# Mutating a minibinder against a Psychromonas acyl-CoA synthetase

The target was a protein annotated as an acyl-CoA synthetase from Psychromonas, though the sequence used may represent just one domain. Its binding site comprised the end of a helix, the loop that follows, and the C-terminal tail.

Target sequence: MKKLTTLAAALLISTGALASTQVVHSEKNFNTDAFTDKAQAYEAGFAYVDNLENLSDAQLRQKLLIITQSPANNIEIDNSKVSVQEFAQQRGEIVYRAVVDVDYHFSTIKSDNH

The starting minibinder, 68 residues long: SIDYTRYSLADLLRQRDFLYDEIQETRRELRRMAGQTGEDYRNLVILFNLYRRRYRDVQREIRRQRAQ

Folding the sequences together gives this model.
């Protein structure tokens, strides 16, 4: 465990009840633009995942549409899956779109402390 | 909607500061996306308006508690 992460993790474990911290697990999916090339759809999907993993908590609250009573912090992507949907926009016009499914979690303060 | 009358003053001040920062972050992103009409833009408008309403409500409750 990294030095900074170890210190934070130890404090949270030791004092969880005092802070009334809860960890929430959730999921969301995203669609990419459509492409005529299936490989381009996959690449767009993985680029979407890479971008998510570079975002701040503030940016992730926006992108994942996380709405909680107390601030959602320490947002982490736990798993991602990129799949590709094939569909016809019209007869003879086949295109591909990636669907990005992410599992994530975050910490927040339980509201019953008020 | 959130019942802020159940919050301590300390919790209200923390909420105010969080909401202020979130409003600035959301405003900045909305300006970056100016002219877009997709679902992501509409969701950001919803978030922005939600945070501003909560900020107003939190500020009102802070004033009420400080007047007691």
């Amino acid at each position: 465990m990294k030095k900074l992460t170890t210190l934070a993790a130890a404090l949270l474990i030791s004092t969880g009840a005092l802070a009334s911290t809860q960890v929430v697990h959730s999921e969301k999916n995203f669609n990419t633009d459509a492409f005529t090339d299936k490989a381009q759809a996959y690449e767009a999907g993985f680029a979407y995942v890479d971008n998510l993993e570079n975002l701040s908590d503030a940016q992730l609250r926006q992108k994942l549409l996380i709405i909680t009573q107390s601030p959602a912090n320490n947002i982490e992507i736990d798993n991602s899956k990129v799949s590709v949907q094939e569909f016809a926009q019209q007869r003879g016009e086949i295109v591909y779109r990636a669907v990005v499914d992410v599992d994530y979690h975050f910490s927040t303060i339980k509201s019953d402390n008020h | 909607s959130i019942d802020y009358t159940r919050y301590s003053l300390a919790d209200l001040l923390r909420q105010r500061d969080f909401l202020y920062d979130e409003i600035q972050e959301t405003r900045r992103e909305l300006r970056r996306m100016a002219g877009q009409t997709g679902e992501d833009y509409r969701n950001l408008v919803i978030l922005f308006n939600l945070y501003r309403r909560r900020y107003r409500d939190v500020q009102r409750e802070i004033r009420r508690q400080r007047a007691q």

Two binder helices faced the site. Each step mutated the best design so far and was compared with it. All structures and binding outcomes were computed, not measured.

## Step 1: Leu44 to Phe

Against the starting design, phenylalanine in place of Leu44 was predicted to lose heavily on binding. Leucine, on the second helix, had rested against the target's Gln62, whereas the variant could not be placed reliably. A rigid ring may have been too bulky here.

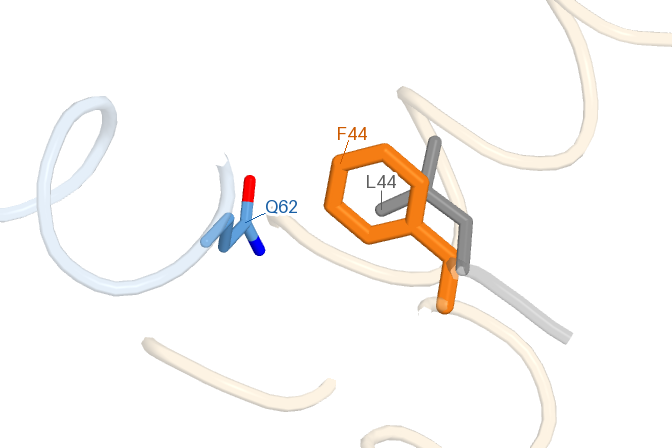
Phenylalanine (orange) in place of Leu44 (gray), with the target's Gln62 (blue). Each close-up shows one of several predicted models, with close polar atoms joined by dashes; the discussion ignores those that don't recur across predictions.

## Step 2: Phe18 to Tyr

The variant with tyrosine in place of Phe18 performed far worse in prediction than the starting design. Phenylalanine, on the first helix, had packed against the target's Arg61 and Pro71. Tyrosine gave no convincing complex, perhaps because its added hydroxyl lacked a partner.

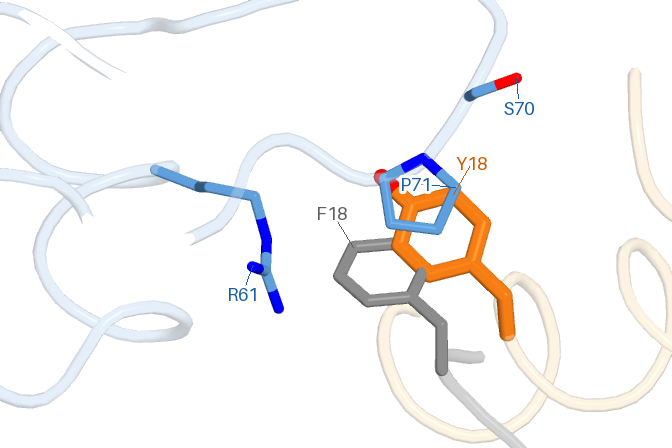
Tyrosine in place of Phe18, with the target's Arg61, Ser70 and Pro71.

## Step 3: Glu29 to Met, Leu47 to Tyr

Methionine in place of Glu29, with tyrosine in place of Leu47, did essentially nothing to predicted binding. Position 29 only grazed the target's Gln62 either way. Tyrosine kept leucine's packing on the target's Leu65 and Ile67, but traded Gln62 for a hydrogen bond to the Ile66 backbone. The target's Arg61 gained a salt bridge to binder Glu25 and lost the packing of Phe18, so gains and losses may have cancelled.

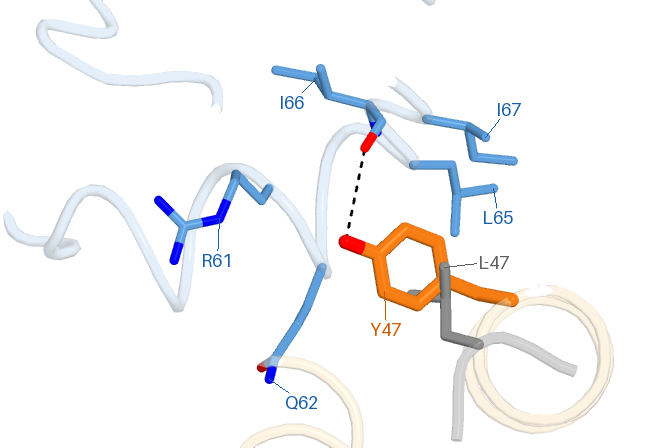
Tyrosine in place of Leu47, with the target's Arg61, Gln62, Leu65, Ile66 and Ile67.

## Step 4: Glu25 to Asn

Asparagine in place of Glu25 was predicted to tie with the starting design. A backbone hydrogen bond with the target's Gln62 gave way to faint contact with Ala58 and Gln62. The binder's Thr26 settled against Gln62, possibly compensating.

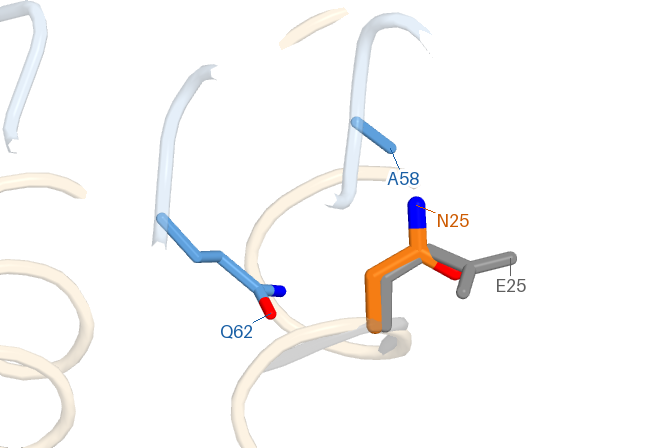
Asparagine in place of Glu25 near the target's Ala58 and Gln62, with the old binder overlaid on the new pose.

## Step 5: Arg6 to Lys

With lysine in place of Arg6, modelled binding was on par with the starting design. Both positively charged side chains merely brushed the target's His114, suggesting little was at stake.

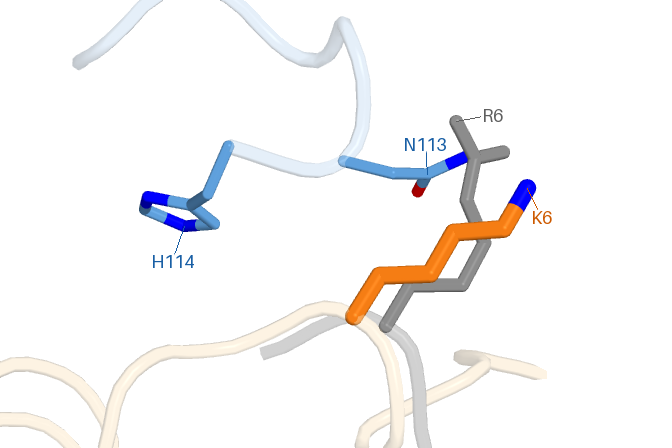
Lysine in place of Arg6, with the target's Asn113 and His114.

## Step 6: Arg6 to Gly, Glu22 to Ala, Leu50 to Asn

Glycine in place of Arg6, alanine in place of Glu22 and asparagine in place of Leu50 sharply reduced predicted binding. No dependable pose emerged. Glu22 had formed a salt bridge with the target's Arg61, and Leu50 had covered its Ile67. Losing the charge or the hydrophobic cover could have mattered, as could a floppier loop.

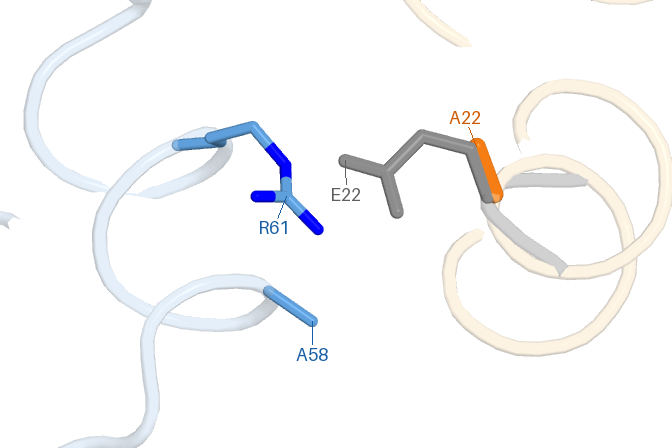
Alanine in place of Glu22 near the target's Ala58 and Arg61, with the variant overlaid on the earlier pose.

## Step 7: Arg54 to Lys

Still against the starting design, lysine in place of Arg54 was predicted to lose badly. Arginine had hydrogen-bonded to the backbone of the target's Thr68, and without it the binder's placement became uncertain. Lysine keeps the charge, so arginine's reach and flat array of hydrogen bond donors probably mattered.

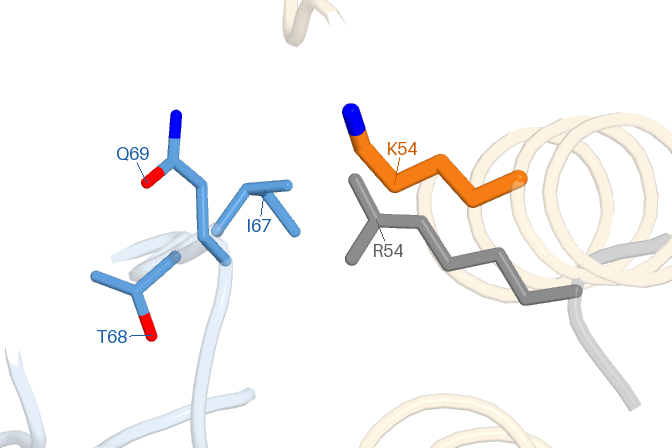
Lysine in place of Arg54, with the target's Ile67, Thr68 and Gln69.

## Step 8: Asp11 to Ser, Leu47 to Phe

The variant with serine in place of Asp11 and phenylalanine in place of Leu47 performed better in prediction, becoming the best design so far. Leucine had reached the target's Gln62, Leu65 and Ile67, and the broader ring added Arg61 and Ile66. Position 11 remained marginal, now near the target's Asp112 instead of His114.

The binder also shifted. Its Ser8 and Asn43 gained hydrogen bonds to the target's Asp112 and Gln62 backbone, respectively, while its Gln15 and Glu25 lost theirs. Wider packing is a plausible explanation, although neither mutation was tested alone.

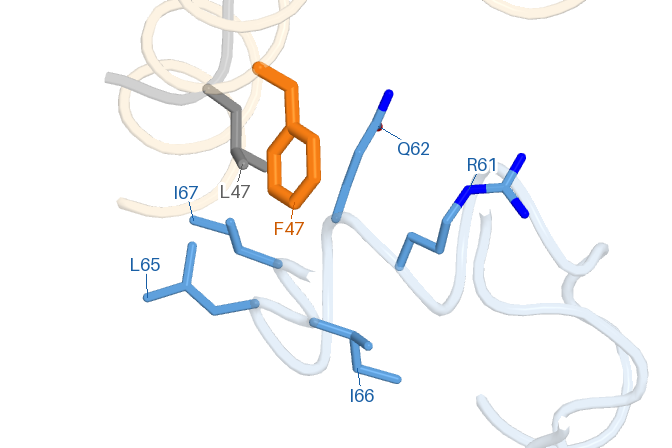
Phenylalanine in place of Leu47, with the target's Arg61, Gln62, Leu65, Ile66 and Ile67.

## Step 9: Phe18 to Trp

Tryptophan in place of Phe18 reduced computed binding relative to the step 8 design. The larger ring left the target's Arg61 to lie along Gln69, Ser70 and Pro71. The binder moved, and its Ser8 and Asn43 lost their hydrogen bonds, which may have outweighed the new packing.

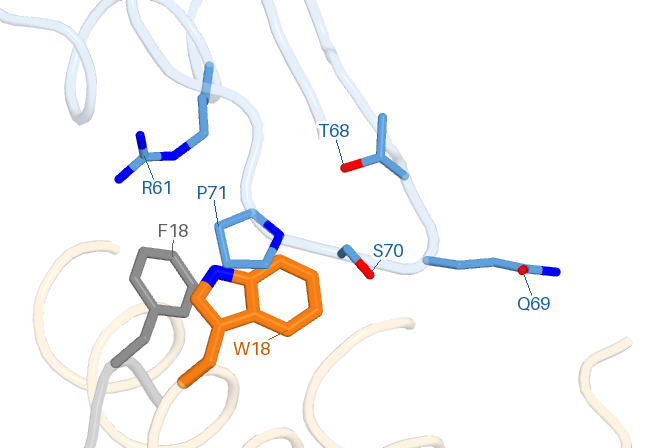
Tryptophan in place of Phe18, with the target's Arg61 and Thr68 through Pro71.

## Step 10: Asn43 to Ile, Arg54 to Phe

Isoleucine in place of Asn43, with phenylalanine in place of Arg54, was predicted to lose by a wide margin. The variant had no well-defined binding position. The old side chains had hydrogen-bonded to the target's backbone at Gln62 and Thr68, something neither hydrophobic replacement can do.

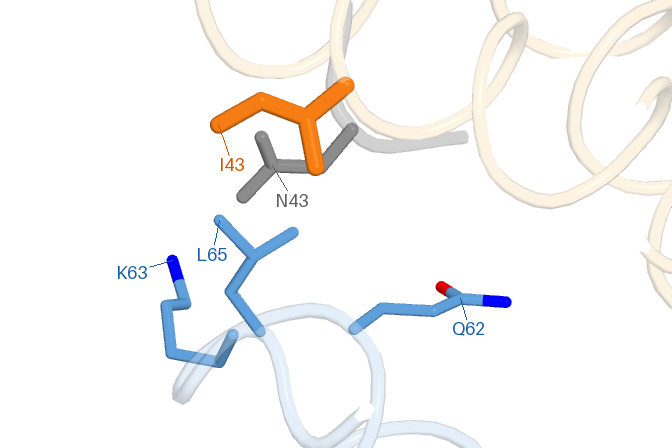
Isoleucine in place of Asn43 near the target's Gln62, Lys63 and Leu65, overlaid on the earlier pose.

## Step 11: Ser11 to Gly, Phe18 to Met, Leu44 to Lys

With glycine in place of Ser11, methionine in place of Phe18 and lysine in place of Leu44, the binder performed far worse in prediction. Methionine held the target's Pro71 but not Arg61, and binder Phe47 lost the target's Ile66. Lysine's new hydrogen bond to the target's Gln62 was evidently not enough. Glycine stayed peripheral but may have destabilized the first helix.

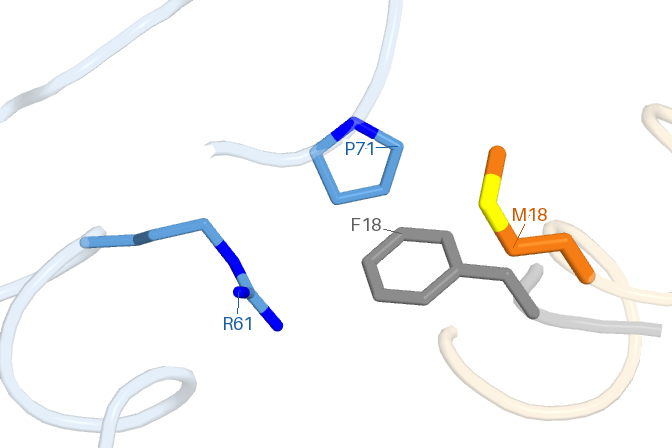
Methionine in place of Phe18, with the target's Arg61 and Pro71.

## Step 12: Arg6 to Lys, Tyr7 to His, Leu50 to Phe

Lysine in place of Arg6, histidine in place of Tyr7 and phenylalanine in place of Leu50 weakened predicted binding. In the step 8 design, Arg6 and Tyr7 had leaned on the target's Asn113 and Ser111, while their replacements scarcely reached the target. Position 50 still met the target's Ile67, but the pose changed. A looser hold on the tail may have contributed.

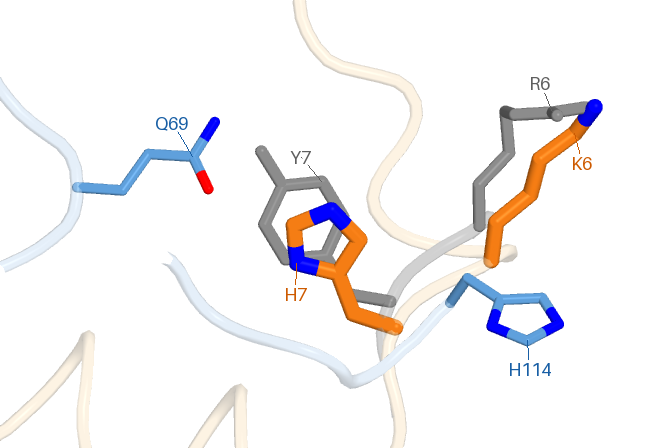
Histidine in place of Tyr7 and lysine in place of Arg6 near the target's Gln69 and His114, with the old binder overlaid on the new pose.

## Step 13: Tyr7 to Trp, Phe18 to Trp, Glu29 to Met

Tryptophans in place of Tyr7 and Phe18, with methionine in place of Glu29, were predicted to win on binding, and all three were carried forward. Trp7 packed on the target's His114 rather than Ser111. Met29 laid its nonpolar chain against the target's Ala58 and Gln59, where glutamate had hardly engaged. Binder Gln15 also regained its hydrogen bond to the target's Gln69 backbone.

This time Trp18 retained the target's Arg61 and Pro71. Since it had been unfavorable alone, its companions probably supplied the gain or helped it fit.

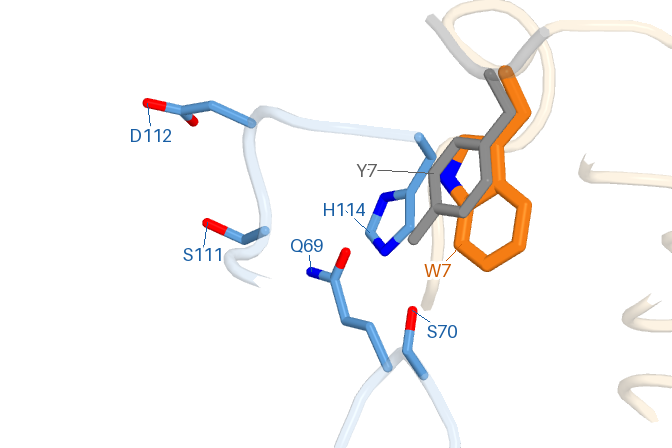
Tryptophan in place of Tyr7, with the target's Gln69, Ser70, Ser111, Asp112 and His114.

## Step 14: Trp7 to Phe, Thr37 to Asp

The variant with phenylalanine in place of Trp7 and aspartate in place of Thr37 performed far worse in prediction than the step 13 design. The smaller ring moved from the target's His114 to Ser111, and binder Ser11 lost His114 too. Position 37 made no lasting contact either way, which points toward the ring change, though aspartate could have disturbed the binder's own loop.

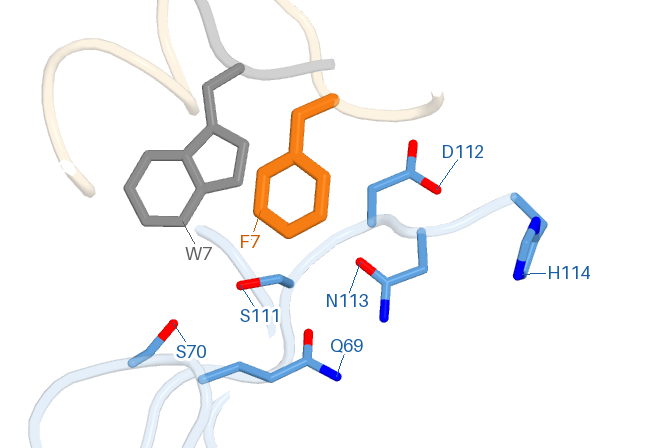
Phenylalanine in place of Trp7, with the target's Gln69, Ser70 and Ser111 through His114.

## Step 15: Ile2 to Leu

Leucine in place of Ile2 lowered modelled binding. Both isomers sat against the target's Gln69, so the contacts did not explain the difference.

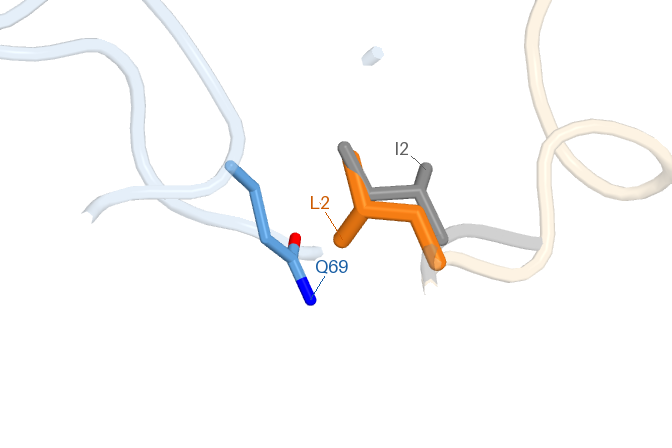
Leucine in place of Ile2, with the target's Gln69.

## Step 16: Ser8 to Thr, Phe47 to Asn

Against the best design so far, threonine in place of Ser8 with asparagine in place of Phe47 was predicted to lose heavily. No credible complex was found. Ser8 had only skimmed the target's His114, while Phe47 had spanned its Arg61, Gln62, Leu65, Ile66 and Ile67. A small polar amide seems a poor match for that largely hydrophobic patch.

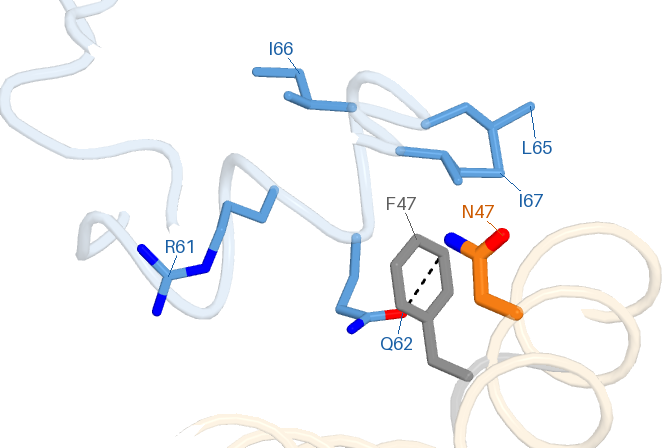
Asparagine in place of Phe47, with the target's Arg61, Gln62, Leu65, Ile66 and Ile67.

## Step 17: Glu39 to Asn, Tyr51 to Leu

With asparagine in place of Glu39 and leucine in place of Tyr51, the binder fared far worse in prediction and could not be positioned reliably. The contacts offered little explanation: Glu39 had no consistent partner, and Tyr51 had only brushed the target's Arg61.

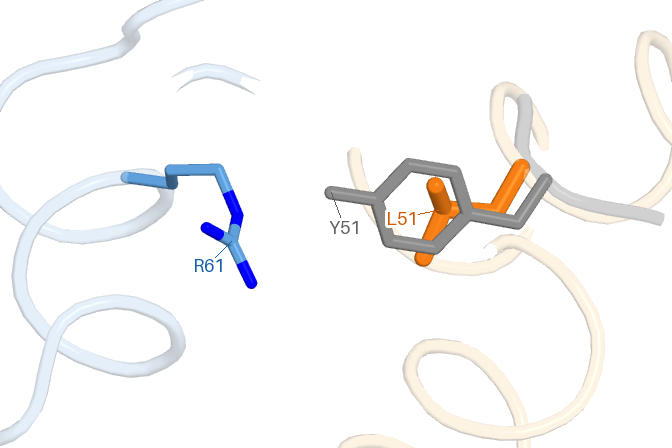
Leucine in place of Tyr51 near the target's Arg61, overlaid on the earlier pose.

## Step 18: Leu44 to Val

Valine in place of Leu44 improved predicted binding over the step 13 design and was kept. Valine touched the target's Gln62 less than leucine had, but binder Met29 now packed there, and binder Ser8 formed a backbone-to-backbone hydrogen bond with the target's His114. A smaller side chain may have let its neighbors settle, consistent with the losses seen with phenylalanine and, among other mutations, lysine.

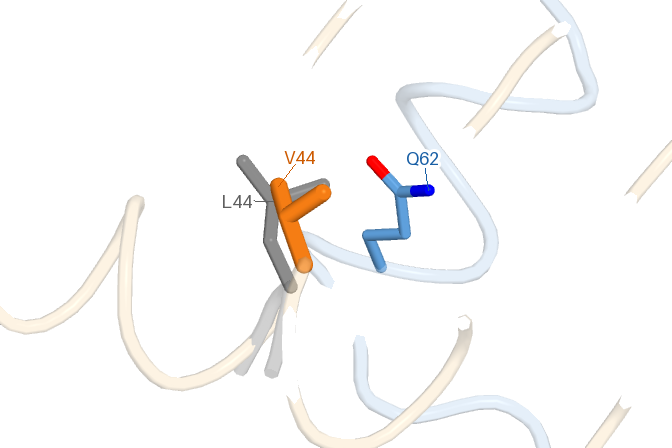
Valine in place of Leu44, with the target's Gln62.

## Step 19: Trp18 to Tyr, Phe47 to Leu

Tyrosine in place of Trp18, with leucine in place of Phe47, was predicted to lose to the best design so far. Tyrosine kept the target's Pro71 but gave up Arg61, and leucine no longer reached its Ile66. New contacts, including a salt bridge from binder Glu39 to the target's Lys28, apparently did not make up the difference.

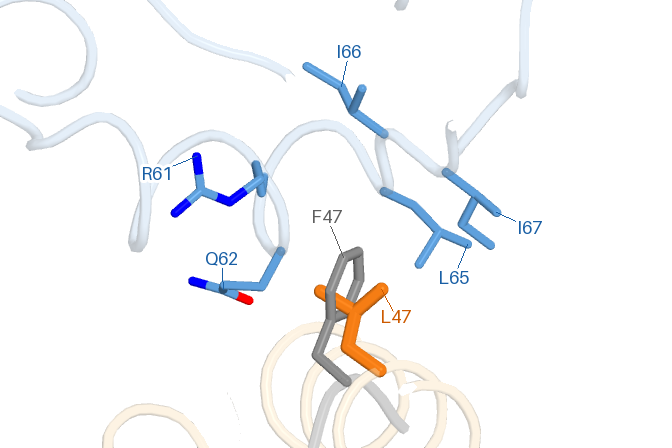
Leucine in place of Phe47, with the target's Arg61, Gln62, Leu65, Ile66 and Ile67.

## The final design

The step 18 design was the best overall, with a confidently modelled interface and far better predicted binding than the start. It carried Ser11 and Phe47 from step 8, Trp7, Trp18 and Met29 from step 13, and Val44.

Final sequence: SIDYTRWSLASLLRQRDWLYDEIQETRRMLRRMAGQTGEDYRNVVIFFNLYRRRYRDVQREIRRQRAQ

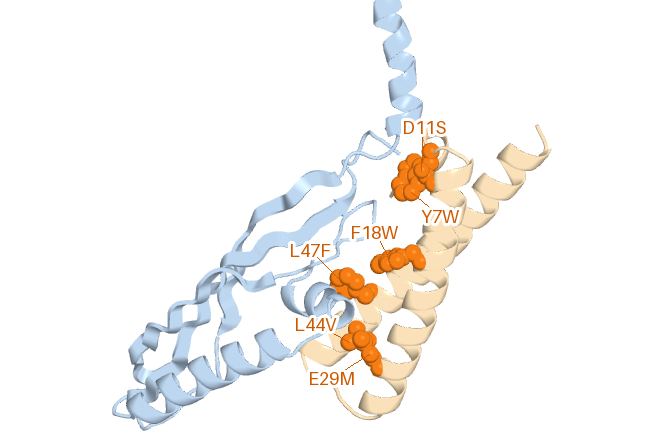
The final complex, with the target pale blue, the binder pale orange and side chains that differ from the start as orange spheres.

## What this target wants from a binder

The predictions favored hydrophobic cover over the target's Leu65 to Ile67, with phenylalanine at binder position 47 and leucine at 50. Around it they favored hydrogen bonds to the target's backbone: binder Arg54 to Thr68, Asn43 to Gln62, and Gln15 to Gln69. Binder Glu22 and Asp40 supplied negative charges opposite the target's Arg61 and Lys63.

Against the target's Arg61 and Pro71, position 18 suited phenylalanine, or tryptophan when accompanied by Trp7 and Met29. Those two extended the interface to the target's His114 and its helix, respectively. Position 44 did best small and nonpolar, and position 2 preferred isoleucine to leucine.

The predictions argued against bulk at 44, tyrosine at 18 and even a conservative lysine at 54. Less directly, because other mutations came along, they also disfavored a small polar residue at 47, shrinking Trp7, and replacing Glu39 and Tyr51 together.